Designing a minibinder against a probable molybdenum cofactor guanylyltransferase

The target is a probable molybdenum cofactor guanylyltransferase from Bacillales.

Target sequence: MNVAGLLLAGGRSSRYGRQKLFEAYHGEPLYHQSIVTMQNAGISSIYIVTNPELAPVFQNHPVIIEEQPHGGPLRALHTAMEKLSTEPFDWLQVLAGDVPYVDAVTVRSVLQTAHKRSDAAIILPTTDGRFQPLHAAYHMRCLPALRELVKKESSMKALYDTVHTHHLPFPADHPAFININRPEDWRQEP

Starting binder sequence: GVTEAEKEEVKERFREVKKEAPKMTPEQLSAELKKVLNAMQRKFQGRLSNADFGFIVMEAAAE

Here is the predicted structure of the unmutated complex.
């Protein structure tokens, strides 16, 4: 099973009041946490999917520039999957850049499930009826569905409702799925 | 770090490139903005980090 990592770094941070991806977390930009987490989970090929304005900032990693800047995660995933379809990857592990408490154990659980469920197209983390499409693994067989869905302004939900999706349950309060949406969302850690 | 006047200079350079953005592909726009980043980092003798540029550019884009 060949896996590439995708850091989705093209979103706007309007509620946060500034670009949260570059907020300091343990002396590094927040987005770096997602990269290190994927590396610690055993993913060696990591691509940053972003807009042309931010692409210059990510000089130390391969960058995939969105064809429609600010077009949302479905279009970002489609662009990445098209560009990587000529590479020998089977699965794309997605992580958002605004999840400070994500950990390699959680990512390894998703990847281990993808390995066991080779017939699935998506391994979708689920917490108490919530879905985590920006922490999910996507098999390259999603590509035909993605091509059709991007023609009509579809959501990530449209994708995981259309293809064979395996739901992977996690506890409702699992810290890995906490997004930073406001400055007060930062937690004190022991 | 950079001063408020230096941040404003970066924003002005970003706005100049953005005026031409409708005539560019996303890849061309990124390449032009990379030139701005590199030039400003040289001008400010390394005091402008990549993260500083990211903050400044996205602030200007939200205007």
């Amino acid at each position: 099973m060949n896996v590439a990592g995708l850091l989705l770094a093209g979103g706007r941070s309007s509620r946060y009041g500034r670009q949260k991806l570059f907020e300091a977390y343990h002396g590094e930009p927040l987005y770096h946490q997602s990269i290190v987490t994927m590396q610690n989970a055993g993913i060696s090929s990591i691509y940053i999917v972003t807009n042309p304005e931010l692409a210059p900032v990510f000089q130390n990693h391969p960058v995939i520039i969105e064809e429609q800047p600010h077009g949302g995660p479905l279009r970002a995933l489609h662009t990445a999957m098209e560009k990587l379809s000529t590479e020998p990857f089977d699965w794309l592990q997605v992580l958002a850049g605004d999840v400070p408490y994500v950990d390699a154990v959680t990512v390894r659980s998703v990847l281990q499930t993808a390995h066991k469920r080779s017939d699935a197209a998506i391994i979708l983390p689920t917490t108490d009826g919530r879905f985590q499409p920006l922490h999910a693994a996507y098999h390259m067989r999603c590509l035909p569905a993605l091509r059709e869905l991007v023609k009509k302004e579809s959501s990530m939900k449209a994708l995981y409702d259309t293809v064979h999706t395996h739901h992977l349950p996690f506890p409702a309060d699992h810290p890995a799925f906490i997004n930073i949406n406001r400055p007060e969302d930062w937690r004190q850690e022991p | 770090g950079v001063t408020e006047a230096e941040k404003e200079e970066v924003k002005e350079r970003f706005r100049e490139v953005k005026k031409e953005a409708p005539k560019m592909t996303p890849e061309q726009l990124s390449a032009e903005l990379k030139k701005v980043l590199n030039a400003m980092q040289r001008k400010f003798q390394g005091r402008l980090s990549n993260a500083d540029f990211g903050f400044i550019v996205m602030e200007a884009a939200a205007e």

All structures and binding effects described here are computed predictions, not laboratory measurements.

1. The first mutant has tryptophan in place of Ala51, in the binder's third helix, and predicted affinity falls sharply. The alanine rests against target Phe22, whereas the tryptophan mutant cannot be placed reliably on the target. A site that suits a methyl group probably lacks room for an indole ring. The starting design remains the incumbent.

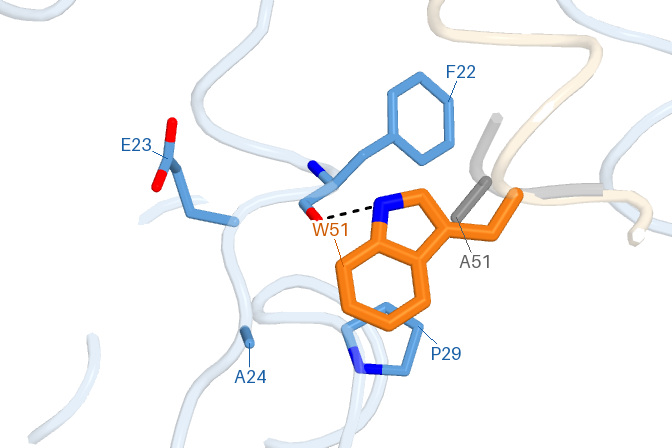
Tryptophan in place of Ala51, with the old side chain gray, the new one orange, and target Phe22, Glu23, Ala24 and Pro29 blue. Dashes in these pictures mark polar contacts in a single prediction; the text counts only contacts that most of the models share.

2. Isoleucine in place of Val57, also in the binder's third helix, is predicted to be neutral. Both side chains lie against target Glu53, and the extra carbon finds no new partner. Valine stays.

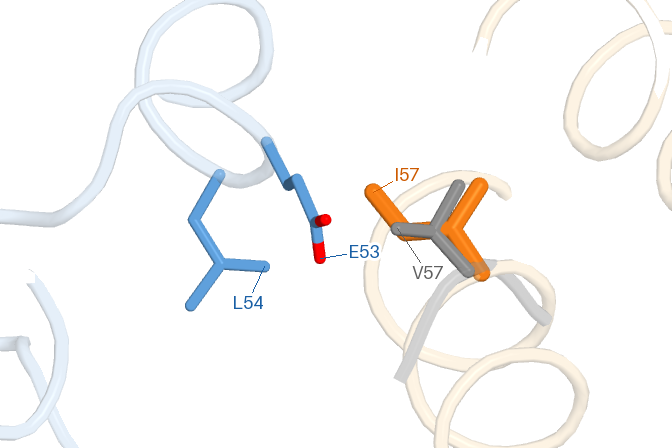
Isoleucine in place of binder Val57, with target Glu53 and Leu54.

3. Aspartate in place of Ser30, in the second helix, is predicted to be severely damaging. The serine sits against target Pro52, and with aspartate no dependable binding arrangement emerges. A larger, charged group may be hard to accommodate so close to the proline and its backbone carbonyl. The edit is dropped.

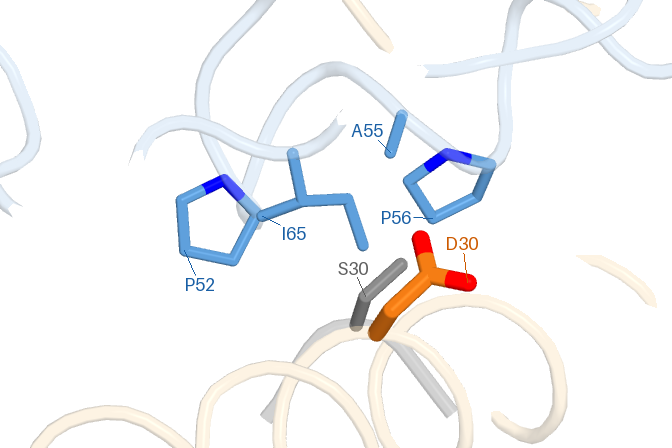
Aspartate in place of Ser30, overlaid on the incumbent's pose, with target Pro52, Ala55, Pro56 and Ile65.

4. With methionine in place of Leu29, in the second helix, predicted affinity is essentially unchanged. Methionine keeps leucine's contact with target Pro52 and also reaches Glu53. Elsewhere, binder Phe53 settles against target Val57, but binder Lys18 loses its salt bridge to target Glu53. These changes may cancel, and leucine is retained.

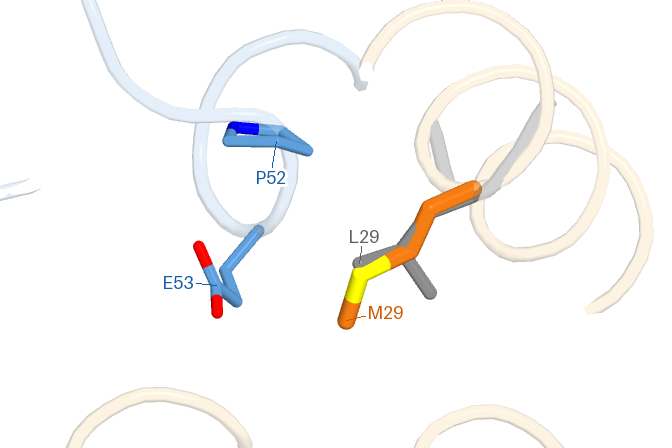
Methionine in place of Leu29, with target Pro52 and Glu53.

5. Leucine in place of Phe53, in the binder's third helix, is predicted to diminish binding. The phenylalanine only grazes target Glu53 and Val57. Leucine meets that valine more fully, and binder Lys18 and Val57 gain packing against target Glu53 and Leu54, respectively. However, binder Asn50 stops packing against target Val57, and binder Ala51 leaves target Phe22. Those losses seem to outweigh the gains, and phenylalanine stays.

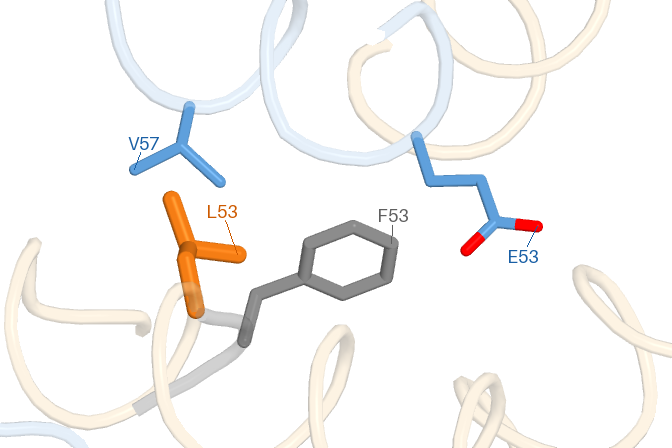
Leucine in place of binder Phe53, with target Glu53 and Val57.

6. With lysine in place of Phe55, in the third helix, predicted affinity rises. The phenylalanine touches target Arg18, Gln19, Phe22 and Glu23. Lysine keeps only Phe22, which binder Met58 now contacts too. A flexible chain may suit this largely polar patch better than a rigid ring, and may let Met58 move in. This mutant becomes the incumbent.

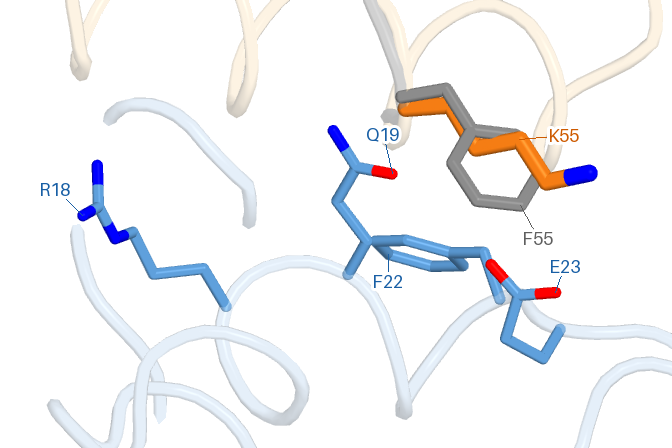
Lysine in place of Phe55, with target Arg18, Gln19, Phe22 and Glu23.

7. Aspartate in place of Ala62, near the end of the third helix, is predicted to be tolerated, without clear gain. Alanine has no lasting contact with the target, while aspartate forms salt bridges with target Arg12 and Arg18. Exposed ion pairs often barely repay the cost of shedding water, which may be the case here. The edit is not kept.

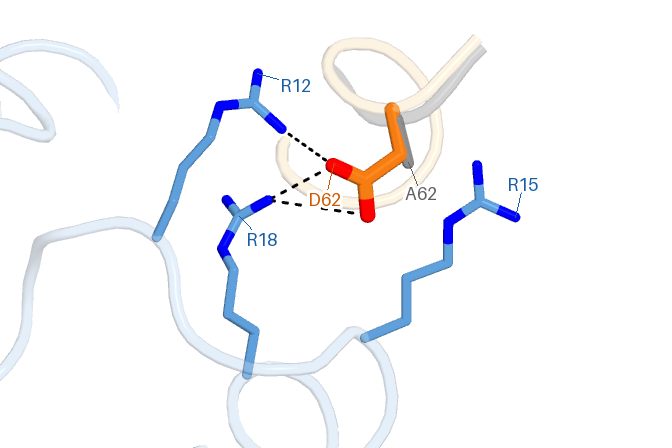
Aspartate in place of Ala62, with target Arg12, Arg15 and Arg18.

8. Methionine in place of Lys18, in the binder's first helix, is predicted to be strongly deleterious. The lysine forms a salt bridge with target Glu53, which methionine cannot do, and the mutant has no well-defined position on the target. Positive charge here probably matters, although mutant 4 loses the bridge without penalty, so that contact alone does not explain the result. Lysine stays.

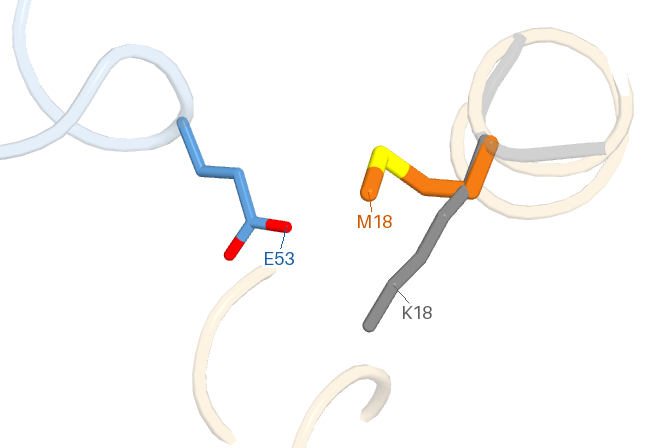
Methionine in place of Lys18, overlaid on the incumbent's pose, with target Glu53.

9. With tryptophan in place of Lys34, in the second helix, predicted affinity decreases steeply. The lysine lies against target Pro56, but the tryptophan mutant yields no trustworthy complex. The cause could be the bulky ring, the lost charge or both. The incumbent stands.

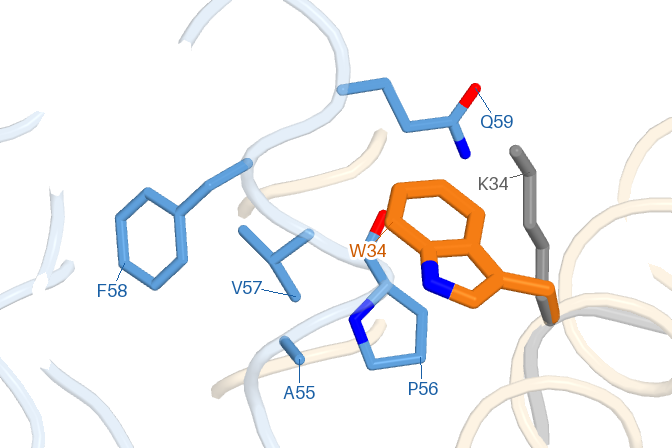
Tryptophan in place of Lys34, overlaid on the incumbent's pose, with target Ala55, Pro56, Val57, Phe58 and Gln59.

10. Arginine in place of Ala62 is predicted to diminish binding greatly. The alanine has no stable contact to lose, yet the placement of the whole binder becomes uncertain. Since aspartate here reaches target Arg12 and Arg18, an arginine is plausibly repelled by those same residues. Alanine is retained.

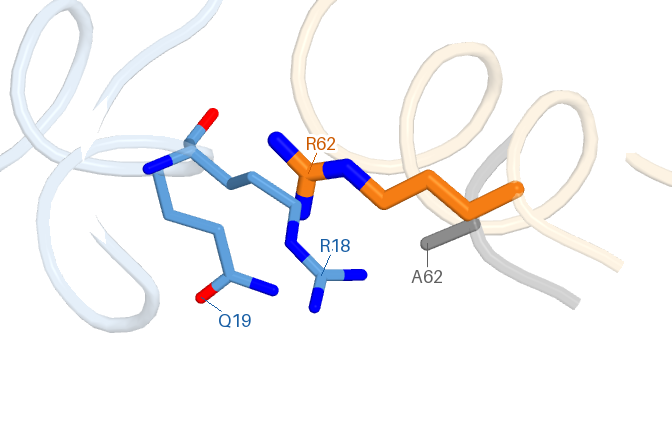
Arginine in place of Ala62, overlaid on the incumbent's pose, with target Arg18 and Gln19.

11. Histidine in place of binder Phe53 is predicted to be highly damaging. Phenylalanine merely brushes target Glu53 and Val57, which hardly explains why the mutant no longer docks convincingly. Taken with the leucine result, this suggests that the large hydrophobic ring supports the binder's own helix packing. The edit is discarded.

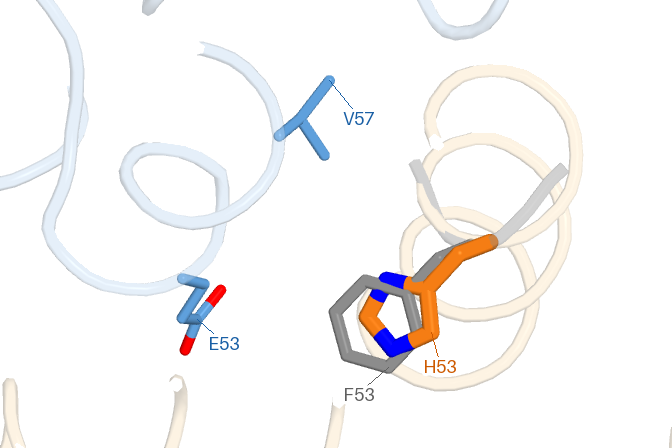
Histidine in place of binder Phe53, overlaid on the incumbent's pose, with target Glu53 and Val57.

12. Arginine in place of Lys34 leaves predicted affinity about level. Either residue leans on target Pro56. Set beside the tryptophan result, this suggests that the position suits a long, flexible, positively charged side chain. The incumbent keeps its lysine.

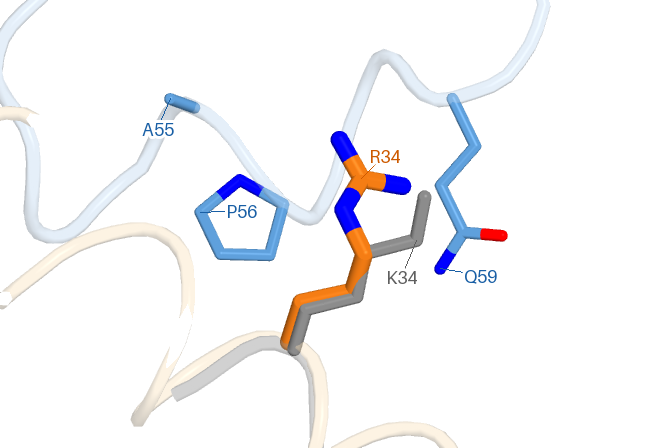
Arginine in place of Lys34, with target Ala55, Pro56 and Gln59.

13. Isoleucine in place of Leu33, in the second helix, is predicted to boost binding. Leucine contacts target Glu53, whereas isoleucine spans both Glu53 and Pro56. Binder Ser30 also gains a hydrogen bond to the backbone of target Pro52, while binder Pro26 loses touch with that proline. The two side chains are isomers, so branching nearer the backbone probably seats the helix better on the target. The edit joins Lys55 in the incumbent.

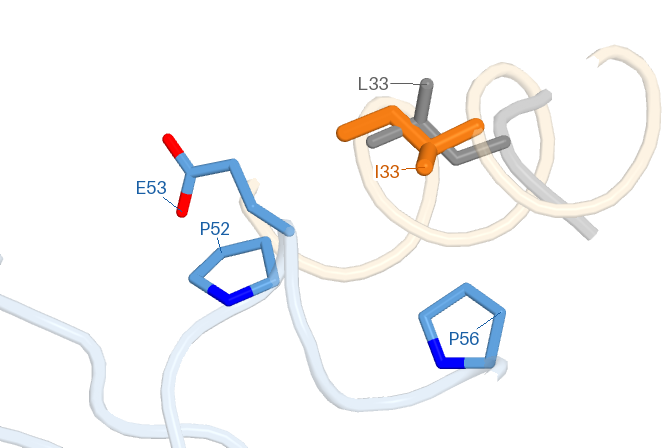
Isoleucine in place of Leu33, with target Pro52, Glu53 and Pro56.

14. Methionine in place of Lys55 is predicted to be neutral. In the current incumbent, the lysine touches target Phe22 and Glu23. Methionine keeps only Phe22, and binder Val57 loses contact with target Glu53. Because an uncharged chain does about as well, the gain in mutant 6 probably owes more to a slender, flexible shape than to charge. Lysine is carried forward.

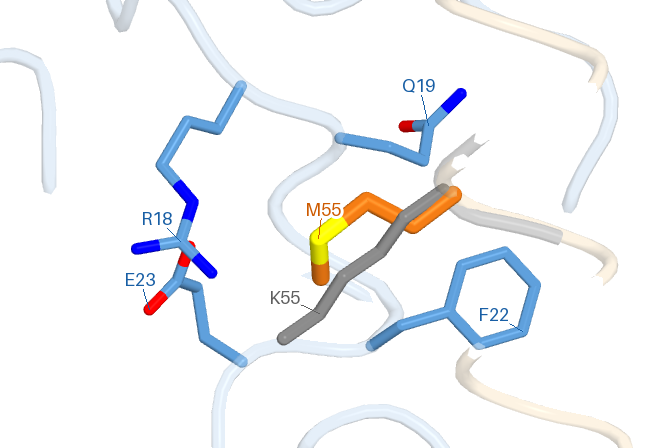
Methionine in place of Lys55, with target Arg18, Gln19, Phe22 and Glu23.

15. With arginine in place of Phe14, in the first helix, predicted affinity increases. Phenylalanine simply rests against target Glu53, while arginine forms a salt bridge with it. A positive guanidinium group is likely a better partner for this carboxylate than a nonpolar ring. This mutant takes over as the incumbent.

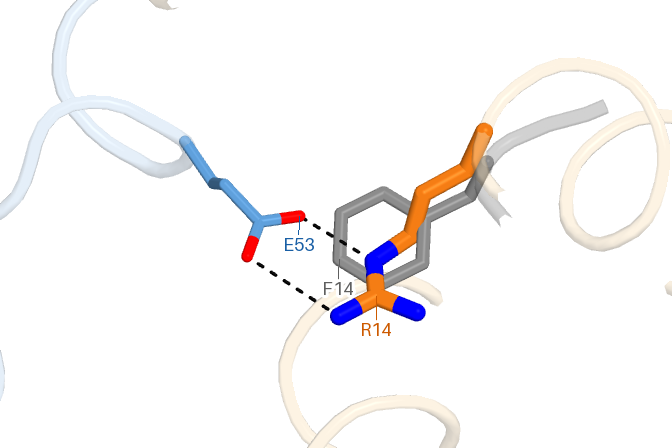
Arginine in place of Phe14, with target Glu53.

16. Methionine in place of Arg14 is predicted to be markedly deleterious. The salt bridge to target Glu53 disappears, and methionine makes no persistent contact with the target. Unlike binder position 55, this site appears to depend on charge, with length and flexibility being no substitute. Arginine stays.

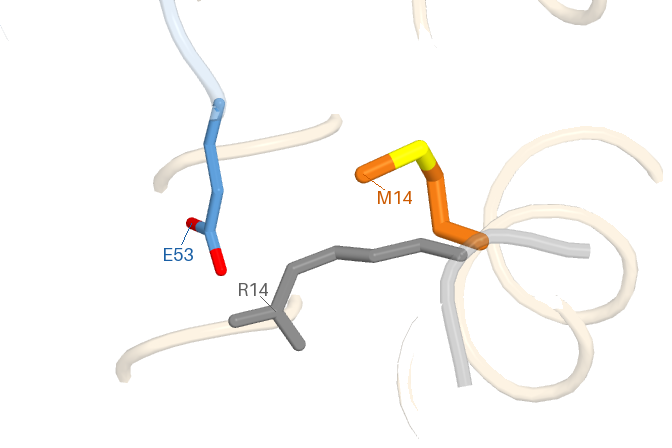
Methionine in place of Arg14, with target Glu53.

17. Leucine in place of Ile33 restores the starting residue, and predicted affinity falls. Leucine holds on to target Glu53 but gives up Pro56. In the third helix, binder Lys55 gains a contact with target Gln19, binder Glu59 hydrogen-bonds to that glutamine, and binder Ala62 meets target Arg18. These additions apparently do not make up for the poorer fit at Pro56, and isoleucine is retained.

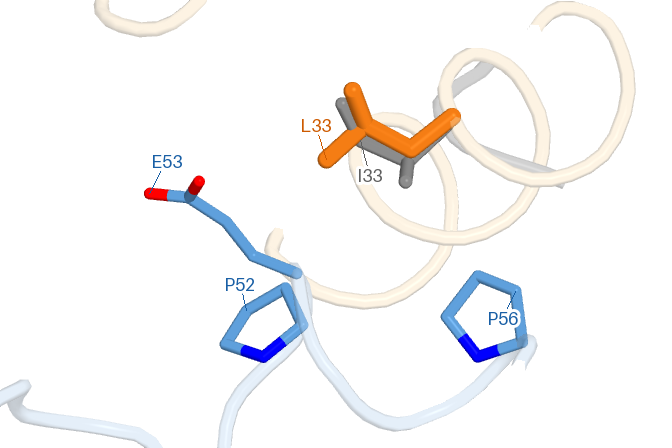
Leucine in place of Ile33, with target Pro52, Glu53 and Pro56.

The best design overall is mutant 15, which carries arginine in place of Phe14, isoleucine in place of Leu33 and lysine in place of Phe55. Its predicted binding is far better than that of the starting design, and its interface is modelled with confidence.

Final binder sequence: GVTEAEKEEVKERRREVKKEAPKMTPEQLSAEIKKVLNAMQRKFQGRLSNADFGKIVMEAAAE

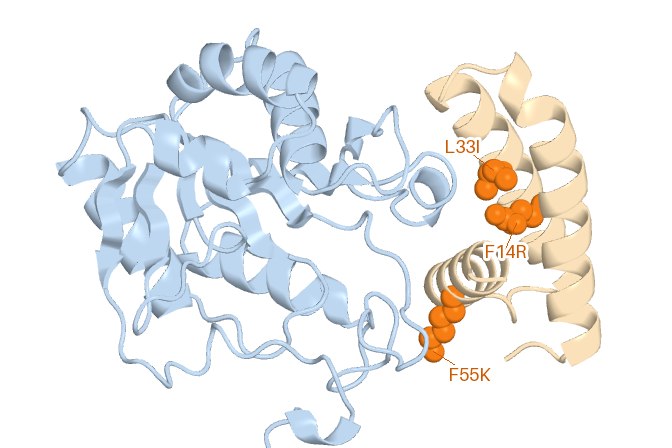
The whole final complex, with the target pale blue, the binder pale orange, and binder Arg14, Ile33 and Lys55 as orange spheres.

The predictions favor a binder that grips the target from Pro52 to Val57 and meets Glu53 with positive charge, supplied by binder Arg14 and Lys18. Along the second helix, they favor close packing against the target's prolines: Leu29 or methionine and a small, hydrogen-bonding Ser30 at target Pro52, then a beta-branched Ile33, Leu37 and lysine or arginine at position 34 against target Pro56.

In the third helix, binder Asn50 hydrogen-bonds to the backbone of target Val57, while binder Val57 and Met58 cover target Leu54. Beside target Phe22, the predictions favor a small residue at binder position 51 and a flexible chain such as lysine or methionine at 55. They also favor keeping binder Phe53, however little of the target it touches.

The binder changes they disfavor are tryptophan at 34 or 51, aspartate at 30, methionine for the positive residues at 14 or 18, and arginine at 62, near the target's own arginines. Added contacts toward target Arg12, Arg18 and Gln19 bring no net predicted gain in these mutants.